# Minibinder design against the Act minimal PKS acyl carrier protein

The target is the Act minimal PKS acyl carrier protein from Amycolatopsis cihanbeyliensis.

Target sequence: MRTFTFADLQDALDASLGAGNAIPLYEHNLDTTYDELGVDSLTLYELVTRIQDNFAVAVTDDQVDQMTTPRRTLDTVNARLADGAETTA

Starting binder sequence: SEAELEARLRRELGPEFAALFERVRERIEEAGRRGLTAEARAFFLRLAAFVARHLIRKHREFFEANPELAEELIRIFRRRVAELIRRYQ

All structures and binding effects described here are predicted by computation rather than measured in a laboratory.

## 1. Phe43Asn

With Phe43Asn, predicted binding goes down relative to the starting design. Phe43, on the binder's third helix, lies against Glu46, Thr49 and Arg50 of the target, whereas the asparagine variant cannot be placed with confidence. A small polar amide probably cannot cover the surface that the flat ring does. The starting design remains the best design so far.

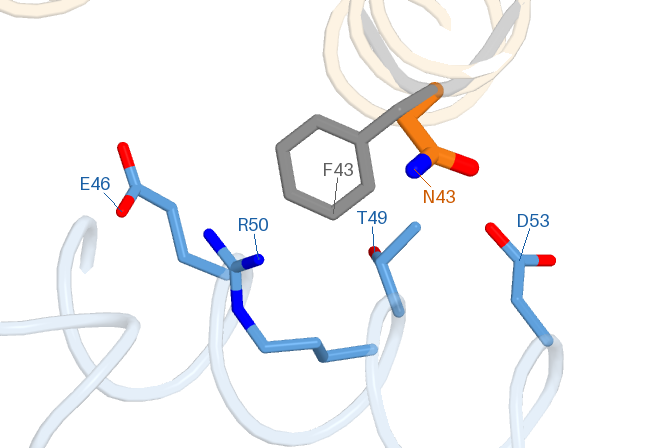
Binder mutation Phe43Asn laid onto the earlier pose, with the old side chain in gray, the new one in orange, and target Glu46, Thr49, Arg50 and Asp53 in blue. Here and below, any dashes link polar atoms that lie close in one sampled model; the discussion ignores those that don't recur across predictions.

## 2. Phe50Arg

If Phe50Arg is introduced, the predicted verdict for binding is little change. Phe50, also on the third helix, rests on target Tyr45, Val48 and Val64. Arginine keeps the Tyr45 contact and adds a hydrogen bond to target Gln52 and a salt bridge to Asp61. Binder Arg57 also switches a salt bridge from target Asp62 to Asp61 and gains a hydrogen bond to Tyr45. The polar gains may simply offset the lost hydrophobic packing, and the mutation is not kept.

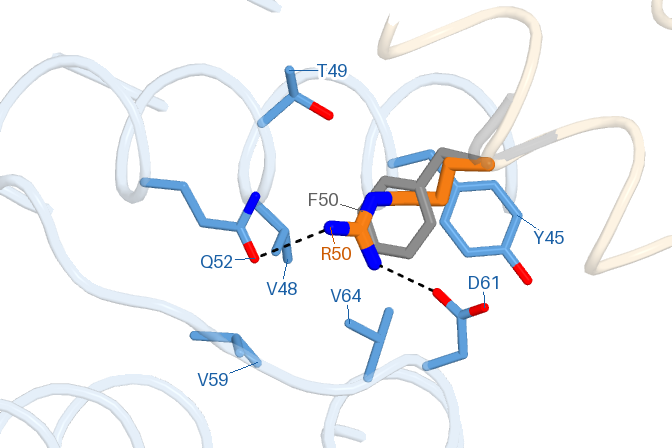
Binder Phe50Arg with target Tyr45, Val48, Gln52, Asp61 and Val64.

## 3. Phe50Ala

The Phe50Ala variant is predicted to bind about as well as the best design so far. Alanine gives up the ring's contacts and only grazes target Thr49. Binder Arg57 rearranges as in the previous design, and binder Arg27 loses a hydrogen bond to the backbone of target Ser16. Since both arginine and alanine are tolerated, the ring seems dispensable in this pose. Phe50 stays nonetheless.

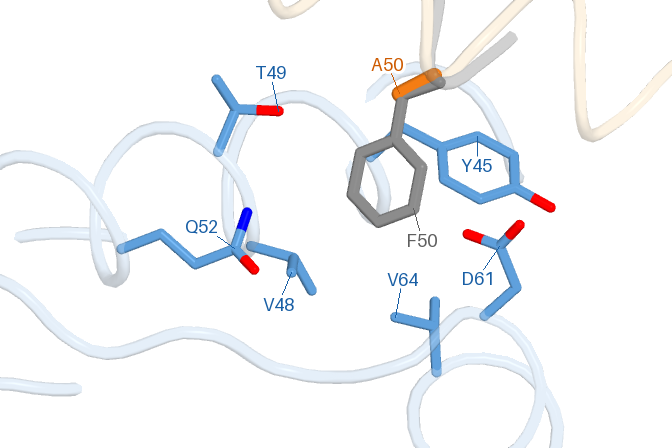
Binder Phe50Ala with target Tyr45, Val48, Thr49 and Val64.

## 4. Arg23Glu

What Arg23Glu does to modelled binding is lower it. Arg23, on the binder's second helix, forms a salt bridge with Asp40 in a target loop and leans on the nearby Leu42. The variant has no reliable pose, plausibly because reversing the charge turns attraction to Asp40 into repulsion. Arg23 is retained.

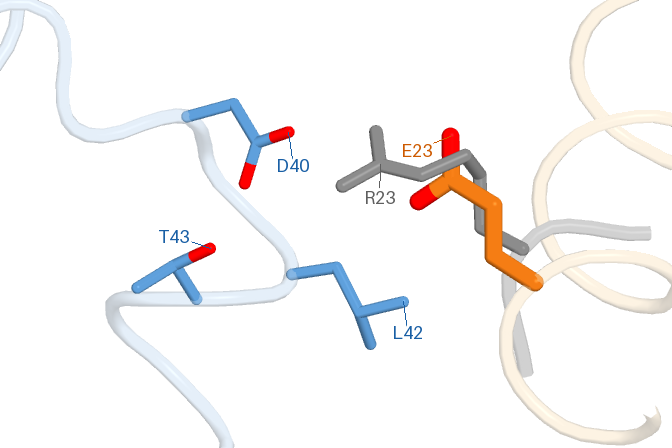
Binder Arg23Glu with target Asp40, Leu42 and Thr43.

## 5. Phe43Tyr

Introducing Phe43Tyr brings no real change in predicted binding. Like phenylalanine, tyrosine sits against target Thr49 and Arg50, while the contact with target Glu46 becomes a hydrogen bond. The ring appears to do the same job with or without a hydroxyl, and the mutation is not adopted.

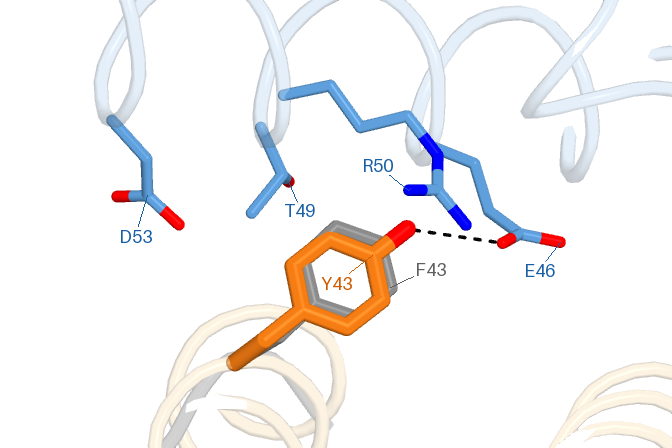
Binder Phe43Tyr with target Glu46, Thr49, Arg50 and Asp53.

## 6. Arg23Tyr, Phe43Met, Phe50Leu and His54Phe

The variant combining Arg23Tyr, Phe43Met, Phe50Leu and His54Phe is predicted to be a far weaker binder than the best design so far. It removes the salt bridge to target Asp40, both phenylalanine rings discussed above, and the side chain of third-helix His54, which touches and hydrogen-bonds to target Tyr45. No dependable complex emerges. The loss cannot be assigned to any one mutation, and all four are dropped.

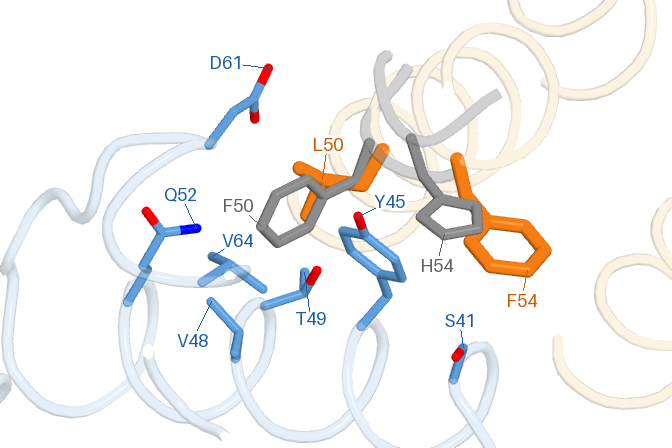
Binder Phe50Leu and His54Phe with target Ser41, Tyr45, Val48, Asp61 and Val64.

## 7. Arg53Met

Predicted binding falls with Arg53Met. Arg53, on the binder's third helix, lies against target Asp61 and forms a salt bridge with it. Methionine is also long and flexible but has no charge, and the variant's placement is uncertain. This suggests that the positive charge matters beside this acidic part of the target, and Arg53 stays.

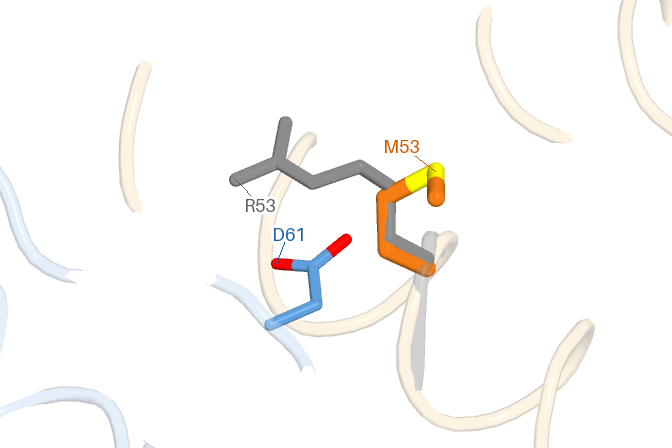
Binder Arg53Met with target Asp61.

## 8. Phe43His

If Phe43His is introduced, binding is expected to stay about the same. Histidine keeps the contact with target Thr49 but loses those with Glu46 and Arg50. Even a small, polar aromatic ring seems sufficient here, which points to ring shape and the Thr49 contact as the useful features. The mutation is not carried forward.

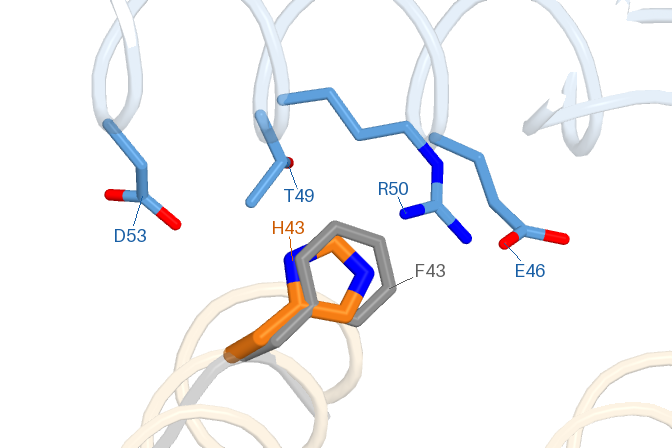
Binder Phe43His with target Glu46, Thr49, Arg50 and Asp53.

## 9. Phe43Glu

The Phe43Glu variant is a weaker binder, by prediction, than the best design so far. No clear pose replaces the one in which the ring covers target Thr49 and its neighbors. Like asparagine, glutamate lacks a ring, and it may also be repelled by target Glu46 and Asp53. The starting design still leads.

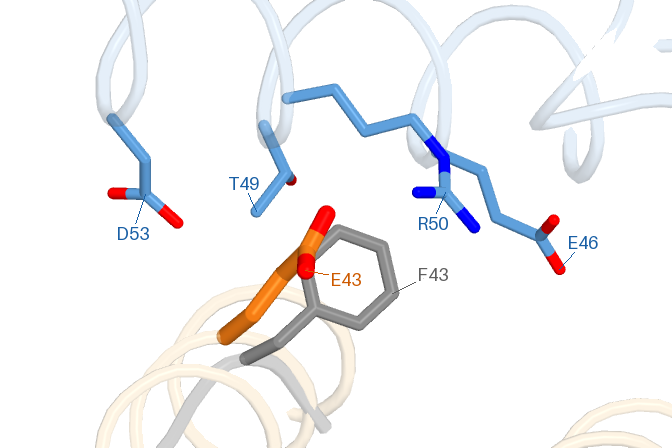
Binder Phe43Glu with target Glu46, Thr49, Arg50 and Asp53.

## 10. His54Gln

With His54Gln, predicted binding goes up. Histidine touches and hydrogen-bonds to target Tyr45, whereas glutamine rests against target Ser41, and the whole binder shifts. Binder Phe50 gains contacts with target Ser41 and Leu44, and binder Phe43 moves from target Glu46 to Tyr45. Binder Val24 loses its packing with target Leu42, and binder Arg27 its hydrogen bond to the Ser16 backbone.

The benefit probably comes from the new seating as a whole, with both phenylalanines now meeting target Tyr45. This becomes the best design so far.

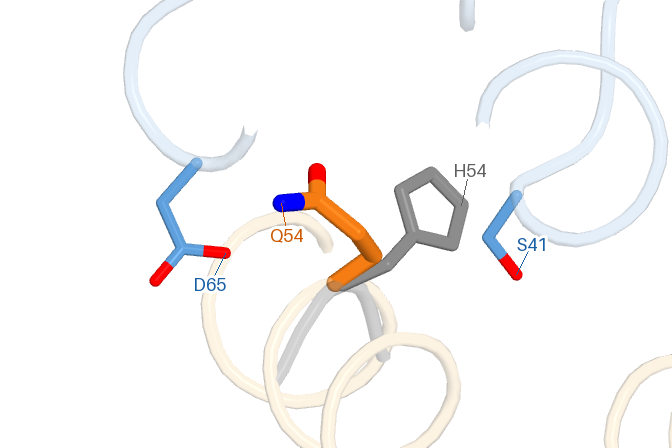
Binder His54Gln with target Ser41 and Asp65, the old binder laid onto the new pose.

## 11. Phe43Trp

If Phe43Trp is added, the predicted verdict is a large improvement in binding. In the shifted pose, binder Phe43 contacts only target Tyr45. Tryptophan spans target Tyr45, Glu46 and Thr49 and forms a hydrogen bond with Thr49. The indole likely suits this partly polar surface because it combines a broad aromatic face with an NH donor. The best design so far now carries both Gln54 and Trp43.

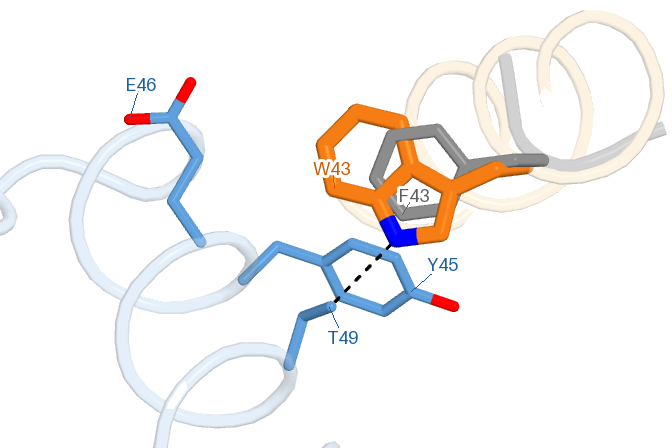
Binder Phe43Trp with target Tyr45, Glu46 and Thr49.

## 12. Leu45Tyr

The Leu45Tyr variant is much the same as the best design so far in modelled binding. Binder position 45 is on the third helix, close in sequence to Trp43, but neither leucine nor tyrosine makes lasting contact with the target. The added ring apparently has nothing to engage, and Leu45 is kept.

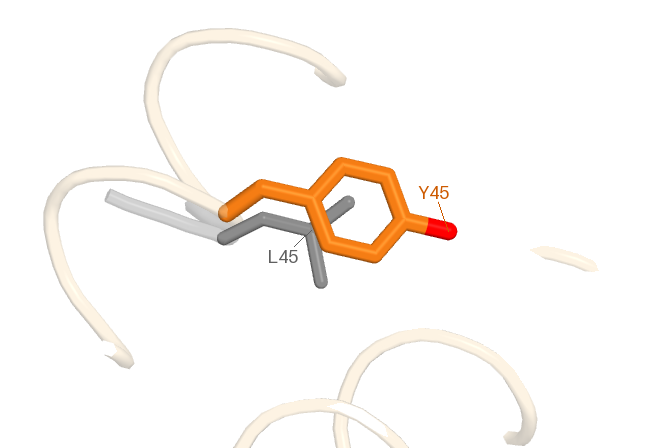
Binder Leu45Tyr, with no target residue close enough to be drawn.

## 13. Ala7Arg, Arg8Phe, Ala19Arg and Glu26Gly

When Ala7Arg, Arg8Phe, Ala19Arg and Glu26Gly are made together, predicted binding rises. The first two lie on the binder's first helix and the others on its second. None touches the target consistently before or after, so contacts do not explain the gain. The set makes the binder more positive, which might suit this acidic target, but no single mutation can be credited. All four enter the best design so far.

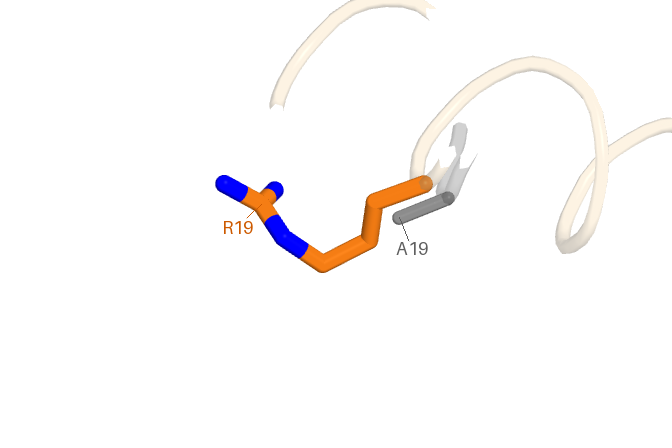
Binder Ala19Arg, with no target residue close enough to be drawn.

## 14. Phe50Leu

Introducing Phe50Leu brings a large predicted impairment of binding. Binder Phe50 now nestles among target Ser41, Leu44, Tyr45 and Val64, and the leucine variant finds no convincing pose. Arginine and alanine are tolerated here in the original pose, so the ring seems to have become important only in the shifted arrangement, where the smaller, branched leucine may fill the site poorly. Phe50 is retained.

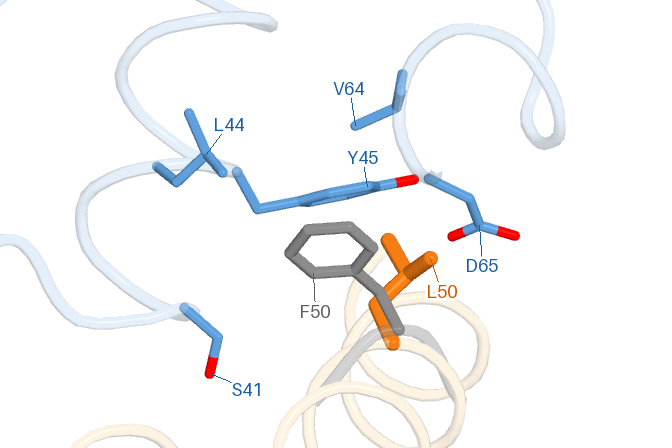
Binder Phe50Leu laid onto the earlier pose, with target Ser41, Leu44, Tyr45, Val64 and Asp65.

## 15. Arg60Ala

The Arg60Ala variant is predicted to bind much like the best design so far. Position 60, on the binder's fourth helix, has no persistent target contact with either side chain. Losing this positive charge has little effect, a reason for caution about explaining design 13 by net charge alone. The mutation is not adopted.

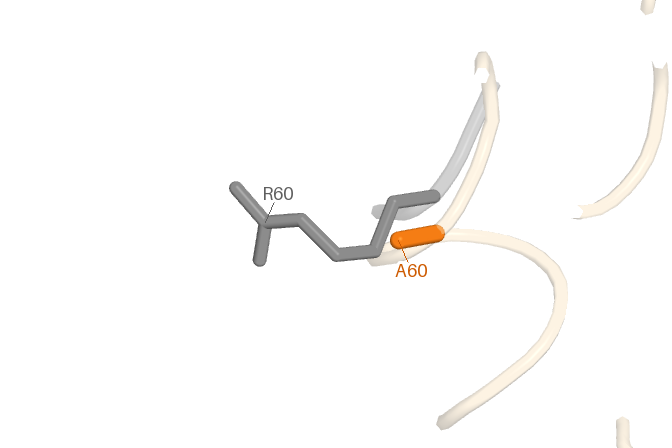
Binder Arg60Ala, with no target residue close enough to be drawn.

## 16. Arg53Phe

With Arg53Phe, computed binding drops sharply. Binder Arg53 now lies against target Asp65 and forms a salt bridge with it, having left Asp61. Phenylalanine cannot pair with a carboxylate, and the complex is no longer well defined. Together with the methionine result, this suggests that the position needs its positive charge in either pose. Arg53 stays.

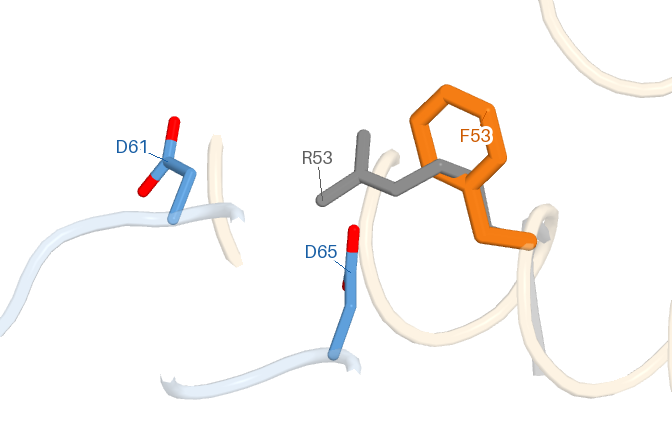
Binder Arg53Phe laid onto the earlier pose, with target Asp61 and Asp65.

## 17. Lys58Phe

If Lys58Phe is introduced, the expected verdict is a severe impairment of binding. Lys58, toward the end of the binder's third helix, touches target Asp35 and forms a salt bridge with it. The variant cannot be positioned reliably, probably because a bulky, uncharged ring leaves that aspartate without its partner. Lys58 is kept.

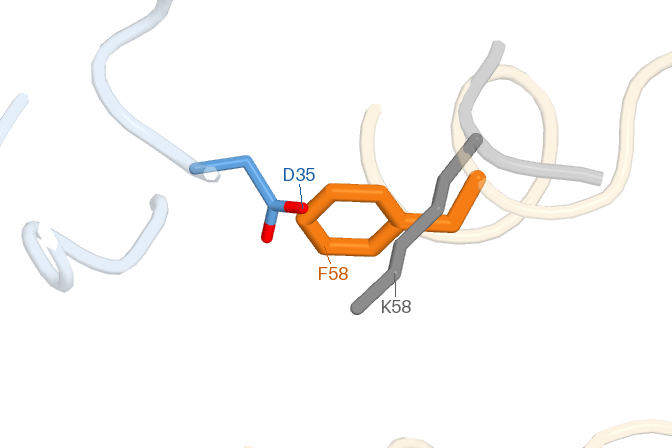
Binder Lys58Phe laid onto the earlier pose, with target Asp35.

## 18. Val24Ala, Trp43Met, Gln54Glu and Arg57Ile

The variant with Val24Ala, Trp43Met, Gln54Glu and Arg57Ile is modelled as a much weaker binder than the best design so far. Binder Val24 only brushes target Leu42, but the other positions are more engaged. Methionine removes the indole and its hydrogen bond to target Thr49, while glutamate puts a negative charge beside target Ser41. Isoleucine replaces an arginine that hydrogen-bonds to the backbone of target Asp65 and rests on Thr68. The pose becomes uncertain, the individual effects cannot be separated, and none of the mutations is kept.

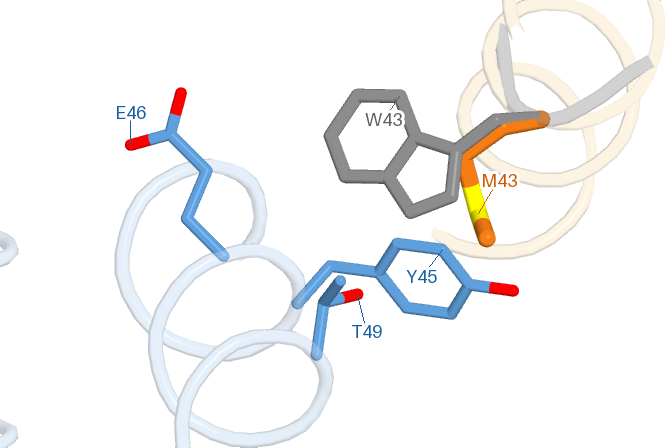
Binder Trp43Met laid onto the earlier pose, with target Tyr45, Glu46 and Thr49.

## The best design and what the target wants

The overall best is design 13, which carries Ala7Arg, Arg8Phe, Ala19Arg, Glu26Gly, Phe43Trp and His54Gln. It has a confidently modelled interface and is predicted to bind far better than the starting design.

Final binder sequence: SEAELERFLRRELGPEFARLFERVRGRIEEAGRRGLTAEARAWFLRLAAFVARQLIRKHREFFEANPELAEELIRIFRRRVAELIRRYQ

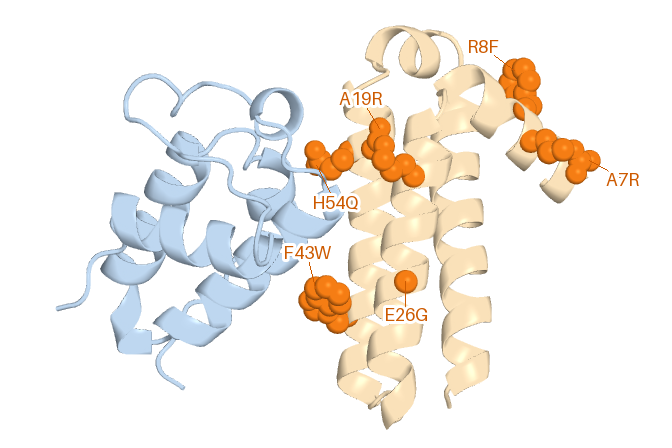
The whole final complex, with the target in pale blue, the binder in pale orange and the side chains that differ from the start as orange spheres.

The predictions favor a binder that covers the target helix running from Ser41 to Thr49. Binder position 43 wants an aromatic ring, with tryptophan giving the largest predicted gain. In the final pose, position 50 favors phenylalanine over leucine, and Leu47 sits between the two rings, against target Leu42 and Tyr45. Glutamine is preferred to histidine at position 54, apparently for the seating it allows.

Around this center, the predictions favor positive side chains facing the target's acids: binder Arg23 with target Asp40, Arg53 with Asp65, and Lys58 with Asp35. Binder Arg27 also pairs with target Glu46, and binder Arg57 reaches the target's Asp65 backbone, though neither is tested alone.

The changes to avoid, by these predictions, are asparagine or glutamate at binder position 43, a negative charge at 23, and hydrophobic replacements at 53 or 58. Binder Glu16 remains close to the like-charged target Asp35, a possible repulsion that is untested.